# Editing a nanobody against a DUF669 domain-containing protein

The target is a DUF669 domain-containing protein from Bacillaceae: MGEFDDIHMKFQELEDGRYIVRIEGFKREKTVHQTKPIRWDLKLMNESPLILPVKFSHIETNAGFQILMRELKNLGFSKPRSAKEFEEVMADLLGSIVEVSLTTTNKEEGYRELRFLRRLY

The starting nanobody, numbered sequentially along its chain: EVQLQASGGGLVQAGGSLRLSCAASGSSINDLIMAWYRQSPGKERELVAKSGVLSNEYADSVKGRFTISNDAAKNTVDLQMNSLKPEDTAVYYCNAIRPRNRGFGPPETEVWGQGTQVTVSS

Co-folded model of the target and the binder:
């Protein structure tokens, strides 16, 4: 028996798949490289003790911005046409219950992506 | 993995123009946040220009004189430098941030190109 076997559960990760989450919040968070992705605060709505990876939307790249626009469309919103409309859409998402997909895109590097698939409530 | 190759540096007279180019490989520039930095001897590296989705950012000292532009077809980020001054003399570095969602650690990685020397004589 290893010295740390009693904390084994702390290192288990959620499997790839689909999950139901509540959107608790979001903020632009400055990174060590001075980028400002959107950090989402998501609450997993099942009884699993396991923790979701943190979702970031990297809106400072064309690809990341397009991903978020597609996710908003999946959740029932037209593409916002201004920063003000974007803020209104984001505010409307608070408290929403949504389905997300969790996908490992590079196991060696530990890259995983959470994507908003649909709005339930 | 992303690699960056900067080119276009050289010697130019004050008032002249020079165009730097940064070629990216291993990723489309649409997936990257691209920037140019510069460093003069004895000083810290400073941001010159940063490409953005909605608008570009420039250091105050280069606004109106320098223009950053992306070319997705060539997978390059260029810095057009006009009205050059001796104080623009520096080594210029291309920089990319590749956003990545990880289970832990920073949500991005940073890549630097090799520097290219720009020298502006009076």
């Amino acid at each position: 028996m290893g010295e740390f076997d009693d904390i084994h559960m702390k290192f288990q990760e959620l499997e790839d798949g689909r999950y139901i989450v509540r959107i608790e919040g979001f903020k632009r968070e400055k990174t060590v490289h001075q980028t400002k992705p959107i950090r989402w605060d998501l609450k997993l709505m099942n009884e699993s003790p396991l923790i979701l990876p943190v979702k970031f939307s990297h809106i400072e790249t064309n690809a990341g911005f397009q991903i978020l626009m597609r996710e908003l469309k999946n959740l029932g919103f037209s593409k916002p046409r201004s920063a003000k409309e974007f803020e209104e859409v984001m505010a409307d998402l608070l408290g929403s219950i949504v389905e997300v997909s969790l996908t490992t895109t590079n196991k060696e590097e530990g890259y995983r992506e959470l994507r908003f698939l649909r709005r339930l409530y | 993995e992303v690699q960056l190759q900067a080119s276009g540096g050289g010697l130019v007279q004050a008032g002249g123009s020079l165009r730097l180019s940064c070629a990216a490989s291993g990723s489309s520039i649409n997936d990257l946040i691209m920037a140019w930095y510069r460093q003069s001897p004895g000083k810290e590296r400073e941001l010159v220009a940063k490409s953005g989705v909605l608008s570009n950012e420039y250091a105050d000292s280069v606004k109106g004189r320098f223009t950053i532009s992306n070319d997705a077809a060539k997978n390059t980020v260029d810095l057009q430098m006009n009205s050059l001054k001796p104080e623009d003399t520096a080594v210029y570095y291309c920089n990319a941030i590749r956003p990545r969602n990880r289970g832990f650690g920073p949500p991005e990685t940073e890549v630097w190109g090799q520097g290219t020397q720009v020298t502006v004589s009076s």

All structures and effects on binding here are computed predictions, not measurements.

## Round 1: V53K/E110H

Q: The binder's Val53, in CDR2, rests against target Glu60, Thr61, Asn62 and Phe65, and its Glu110, in CDR3, touches target His33. Is V53K/E110H expected to enhance or reduce affinity?

A: It is expected to reduce it sharply, so the starting design remains the template. No reliable pose emerges. Lysine may be too long and polar for valine's site, but either edit could be responsible.

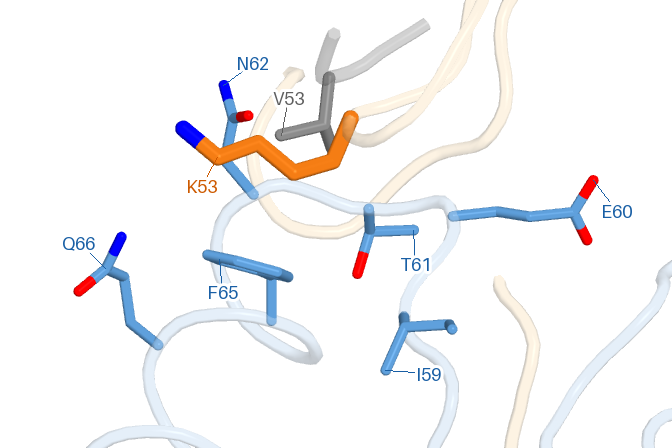
V53K near target Glu60, Thr61, Asn62 and Phe65, with the old side chain gray, the new one orange and target residues blue. Dashes in these pictures mark polar contacts in a single prediction; the discussion ignores those that don't recur across predictions.

## Round 2: P106L

Q: Pro106, in the binder's CDR3, has no consistent target contact. Is predicted binding preserved, improved or reduced following P106L?

A: Improved, and this becomes the template. Leu106 lies against target Glu109, while nearby hydrogen bonds rearrange: binder Arg100 gains one to target His58, and binder Asn101 loses those to target His58 and Arg112. The benefit may come from added packing or from freeing the backbone of proline's constraint.

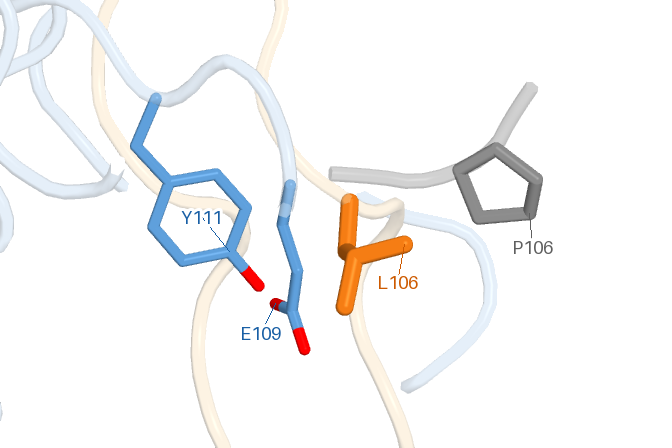
P106L with target Glu109 and Tyr111, the old binder overlaid on the new pose.

## Round 3: D31L/G103R

Q: The binder's Asp31, in CDR1, grazes target Thr61 and Ala63, and its Gly103, in CDR3, just reaches target Val54. Suppose someone swaps in D31L/G103R. Is that a predicted upgrade for binding?

A: Yes, a predicted upgrade, and both edits enter the template. The pose shifts, with Leu31 against target Ala63. Arg103 meets target Thr105 and Tyr111, makes a backbone hydrogen bond to Asn106 and pairs with Glu113, though the target's positive Arg115 is close. Either edit could supply the gain.

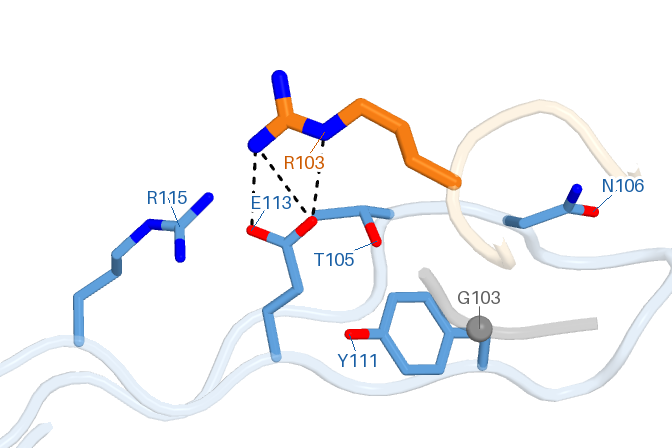
G103R with target Thr105, Asn106, Tyr111, Glu113 and Arg115, the old binder overlaid on the new pose.

## Round 4: L31D/P107D

Q: Binder Leu31 touches target Ala63, while Pro107 in CDR3 has no lasting contact. Say we engineer in L31D/P107D. Gain, loss or no real change in modelled binding?

A: A modelled gain, giving a new template. Asp107 packs against target Tyr111 and hydrogen-bonds to it, while the restored Asp31 only skims the surface. The pose moves again, and binder Arg103 trades its salt bridge with target Glu113 for one with Glu13. A polar partner for the tyrosine plausibly helps, although that edit is not tested alone.

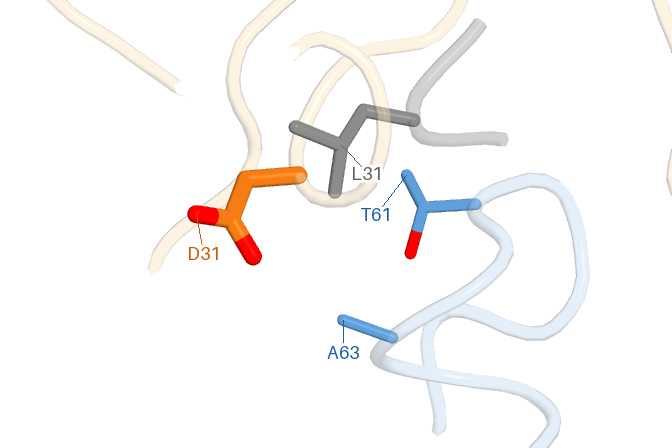
L31D beside target Thr61 and Ala63.

## Round 5: R102E

Q: Arg102, in the binder's CDR3, lies on target Tyr111 and holds target Glu109 by a salt bridge and a hydrogen bond. Is R102E expected to enhance or reduce affinity?

A: It is expected to do neither, and the template stays. Glu102 loses the links to Glu109 but still lies on Tyr111. Since even a charge reversal is tolerated, the salt bridge probably contributes little.

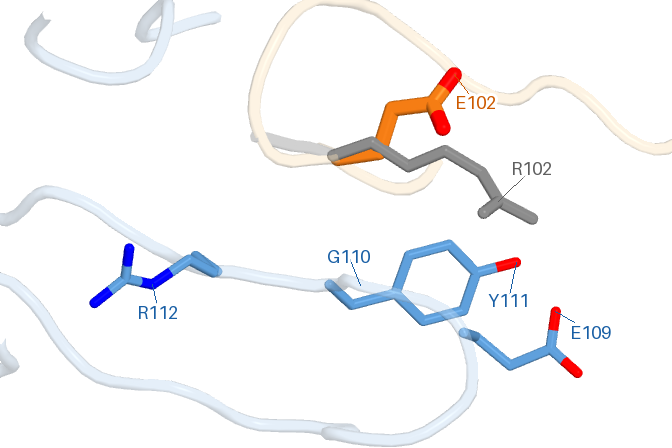
R102E among target Glu109, Gly110, Tyr111 and Arg112.

## Round 6: L54N/I97F

Q: The binder's Leu54, in CDR2, brushes target Phe65, and its Ile97, in CDR3, sits against target His33 and Thr35. Is computed binding preserved, improved or reduced following L54N/I97F?

A: Greatly reduced, so the template is kept. Asn54 finds no regular partner. Phe97 retains isoleucine's neighbours, but binder Leu106 and Glu110 lose touch with target Thr31 and His33, respectively. The ring may crowd this patch, though losing the leucine could also matter.

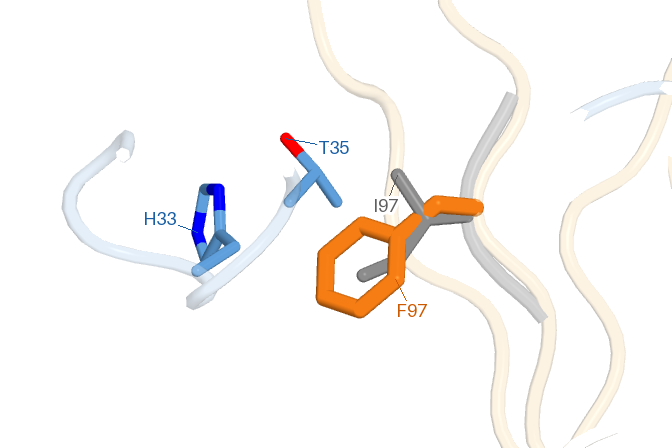
I97F beside target His33 and Thr35.

## Round 7: L32P

Q: Leu32, in the binder's CDR1, makes only glancing contact with target Thr61. Would swapping in L32P be a predicted upgrade for binding?

A: No, a large predicted downgrade, and it is dropped. Pro32 has no stable contact. Binder Asp31 gains hydrogen bonds to target Thr61 and Asn62, but binder Asn30 loses its backbone pairing with target Asn62 and Ala63. Proline likely reshapes the loop, so even a residue with little contact can matter through its neighbours.

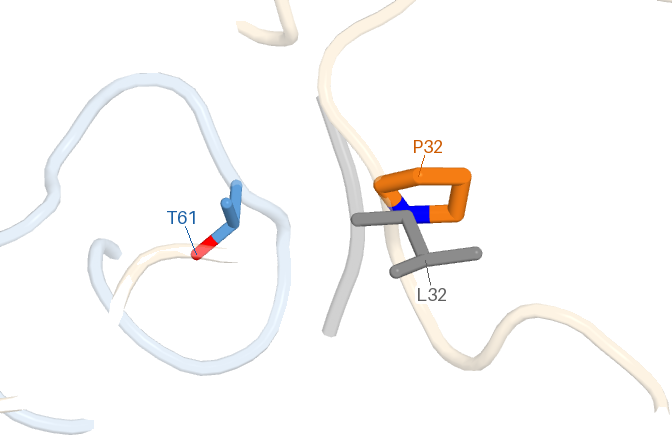
L32P near target Thr61.

## Round 8: S51R/E108D

Q: The binder's Ser51, in CDR2, has no regular target partner, while its Glu108, in CDR3, hydrogen-bonds to target Thr31, His33 and Thr35. Say we introduce S51R/E108D. Gain, loss or no real change in predicted binding?

A: A predicted loss, leaving the template as it is. Arg51 finds no partner either. Asp108 still bonds to both threonines, but uses its backbone to bond to His33 and stops packing against Thr35. The shorter acid may fit less well, though a cost from the arginine cannot be excluded.

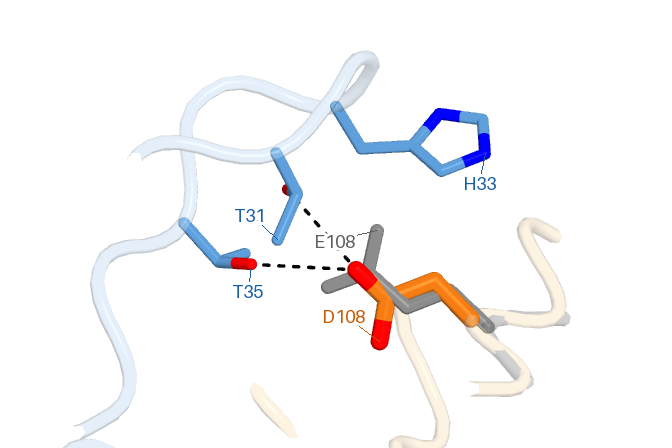
E108D with target Thr31, His33 and Thr35.

## Round 9: P99E/R102Y

Q: In the binder's CDR3, Pro99 rests on target His58 and Thr61, and Arg102 engages target Glu109 and Tyr111. Is P99E/R102Y expected to be affinity-enhancing or affinity-reducing?

A: Expected to be neither, so the template stands. Glu99 hydrogen-bonds to target Thr35 and His58, and Tyr102 lies against target Gly110 and Tyr111. Binder Leu106, however, loses contact with target Thr31 and His58, so gains and losses may cancel.

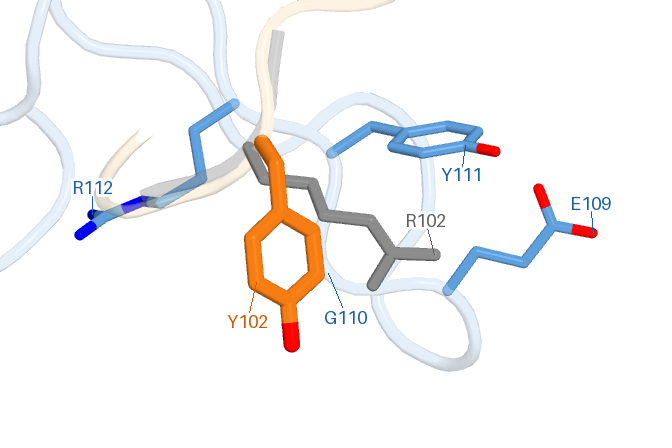
R102Y among target Glu109, Gly110, Tyr111 and Arg112.

## Round 10: V53F/R102N

Q: Binder Val53 touches target Glu60, Thr61 and Phe65, and binder Arg102 contacts target Glu109 and Tyr111. Is modelled binding preserved, improved or reduced following V53F/R102N?

A: Preserved, with no change of template. Phe53 settles against target Thr61, Asn62 and Phe65 and bonds backbone to backbone with Glu60. Asn102 keeps only the Tyr111 contact. The site around position 53 apparently has room for a larger nonpolar group.

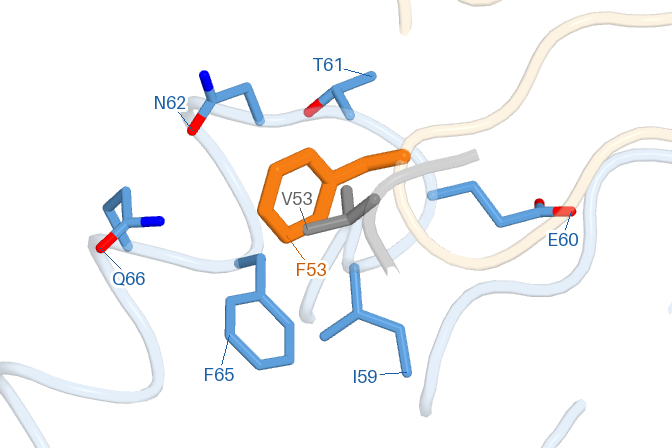
V53F near target Glu60, Thr61, Asn62 and Phe65.

## Round 11: N101T/R103G

Q: In the binder's CDR3, Asn101 hydrogen-bonds to target His58 and Glu113 and the backbones of Phe56 and Arg112, while Arg103 pairs with target Glu13. Suppose someone swaps in N101T/R103G. Is a binding upgrade predicted?

A: No, more of a wash, and neither edit is kept. Thr101 retains the bonds to His58 and Arg112 and touches target Val54. Gly103 pairs with the backbones of target Val54 and Gly110, and binder Phe104 reaches target Ile51 and Pro53. These additions may offset the lost contacts.

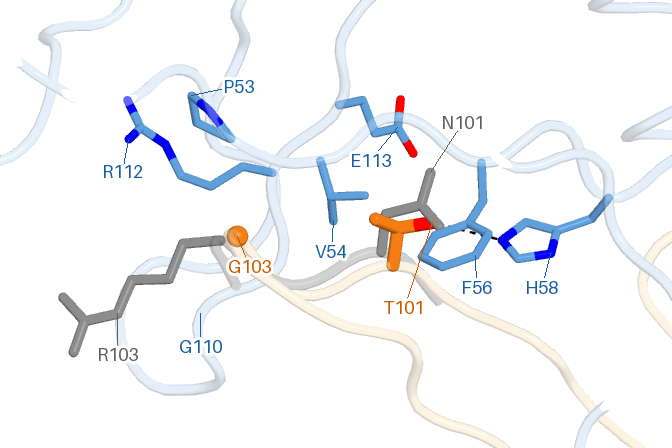
N101T/R103G with target Val54, Phe56, His58, Gly110, Arg112 and Glu113.

## Round 12: N101H/R103Q

Q: Binder Asn101 bonds to target Phe56, His58, Arg112 and Glu113, and binder Arg103 to target Glu13. Say we build in N101H/R103Q. Gain, loss or no real change in computed binding?

A: No real change is computed, so the template holds. His101 leans on Phe56 and keeps a hydrogen bond to His58. Gln103 hydrogen-bonds to target Glu13 and Arg112 and the backbones of Val54 and Gly110. Other polar residues seem able to build a comparable network.

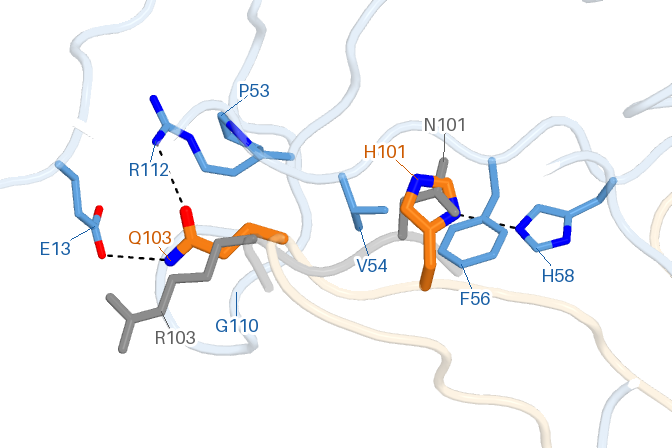
N101H/R103Q with target Glu13, Val54, Phe56, His58, Gly110 and Arg112.

## Round 13: N101I

Q: The template's Asn101 hydrogen-bonds to target Phe56, His58, Arg112 and Glu113. Is N101I expected to enhance or reduce affinity?

A: It is expected to reduce it greatly, and the edit is discarded. Ile101 merely rests on Phe56, and binder Asp107 stops packing against target Tyr111. Asparagine, threonine and histidine all bond to His58, whereas isoleucine's side chain cannot, which suggests that this bond matters.

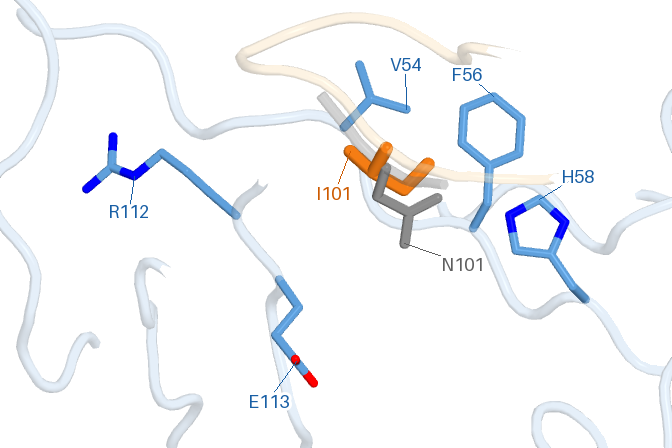
N101I among target Val54, Phe56, His58, Arg112 and Glu113.

## Round 14: I97S/E108N

Q: Binder Ile97 sits against target His33 and Thr35, and binder Glu108 hydrogen-bonds to both and to target Thr31. Is predicted binding preserved, improved or reduced following I97S/E108N?

A: Heavily reduced, so the template remains. Ser97 hardly reaches the target, and Asn108 touches His33 without the former hydrogen bonds. Weakening both packing and polar bonding on one patch probably explains the drop, but each edit's share is unknown.

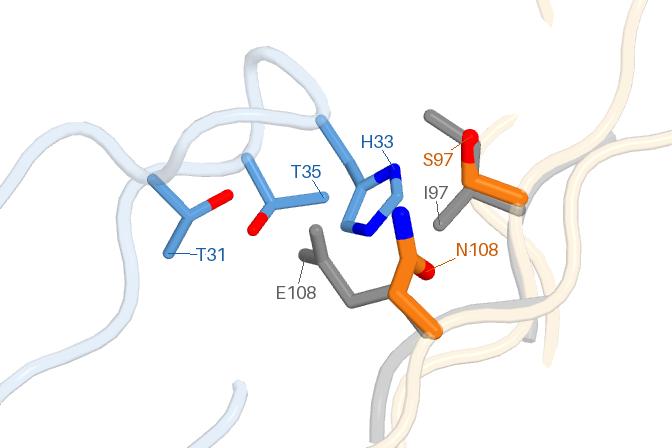
I97S/E108N with target Thr31, His33 and Thr35.

## Round 15: I33L/R103G

Q: The binder's Ile33, in CDR1, nestles against target Thr35, Glu60 and Thr61, and its Arg103 pairs with target Glu13. Would I33L/R103G be an upgrade for modelled binding?

A: No, it is modelled as about even, and the template is unchanged. Leu33 keeps the same neighbours, as suits a similar nonpolar side chain. Gly103 bonds to the backbones of target Val54 and Gly110, perhaps compensating for the lost salt bridges to Glu13 and between binder Lys50 and target Glu60.

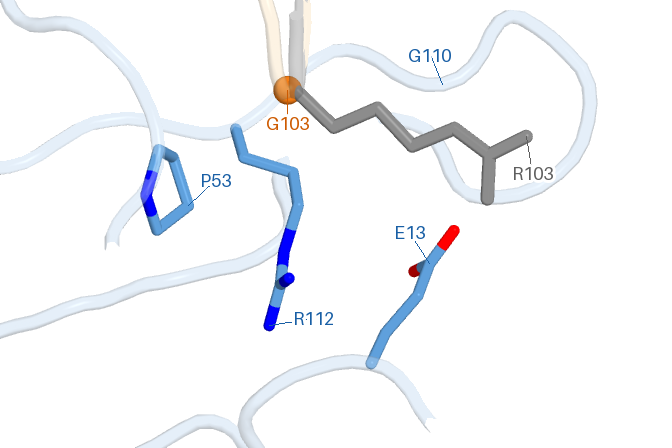
R103G near target Glu13, Pro53, Gly110 and Arg112.

## Round 16: L32G/I97V

Q: Binder Leu32 grazes target Thr61, and binder Ile97 rests on target His33 and Thr35. Say we engineer in L32G/I97V. Gain, loss or no real change in predicted binding?

A: A predicted loss, and neither edit is carried forward. Gly32 and Val97 keep the same partners, so the contacts do not explain the result. Glycine may loosen CDR1, or the smaller valine may fit less snugly.

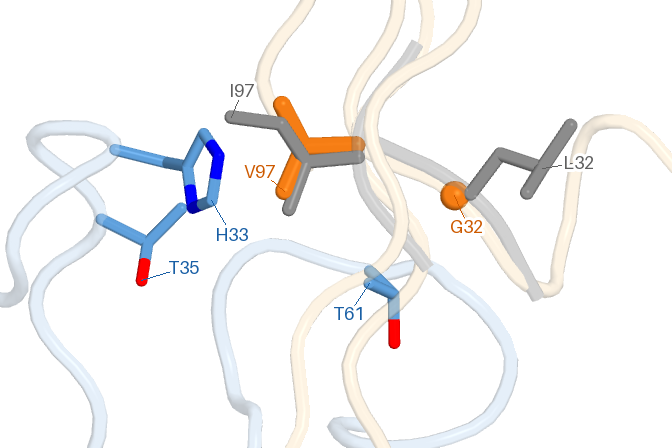
L32G/I97V with target His33, Thr35 and Thr61.

## What this target wants from a binder

The best design is the round 4 template, which carries G103R/P106L/P107D and is predicted to bind far better than the start: EVQLQASGGGLVQAGGSLRLSCAASGSSINDLIMAWYRQSPGKERELVAKSGVLSNEYADSVKGRFTISNDAAKNTVDLQMNSLKPEDTAVYYCNAIRPRNRRFGLDETEVWGQGTQVTVSS

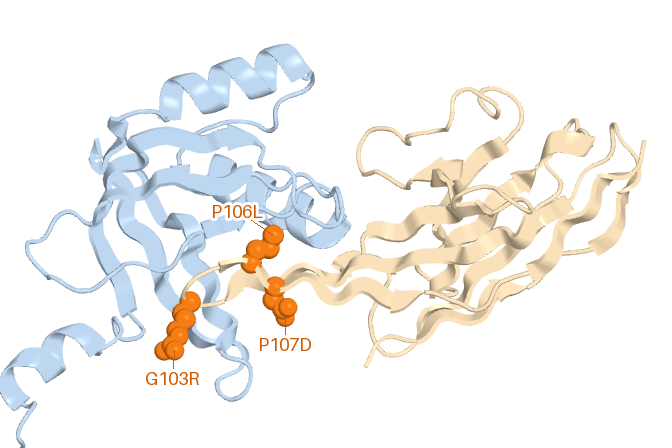
The whole final complex, with the target pale blue, the binder pale orange and side chains that differ from the start as orange spheres.

The predictions favor a confidently modelled interface carried largely by CDR3. At the target's Thr31, His33 and Thr35, they favor a long acid at binder position 108 beside a medium-sized nonpolar residue at 97. Every change to Glu108 or Ile97 fares worse, though always as part of a pair of edits. Binder position 101 appears to need a polar side chain that can hydrogen-bond to target His58.

Leucine at binder position 106 is the only gain shown by a single edit, and it ends up against target Thr31, Phe56 and His58. Binder Asp107, facing target Tyr111, and binder Arg103, facing target Glu13, each arrive in a favorable pair. In the final template, positions 102 and 103 tolerate varied side chains, so their salt bridges look dispensable.

Along the target's Glu60 to Phe65, the predictions favor nonpolar residues at binder positions 33 and 53, with CDR1 shaped so that Asn30 can pair with the target backbone. They argue against proline at binder position 32 and isoleucine at 101 and, less certainly, against glycine at 32 and lysine at 53.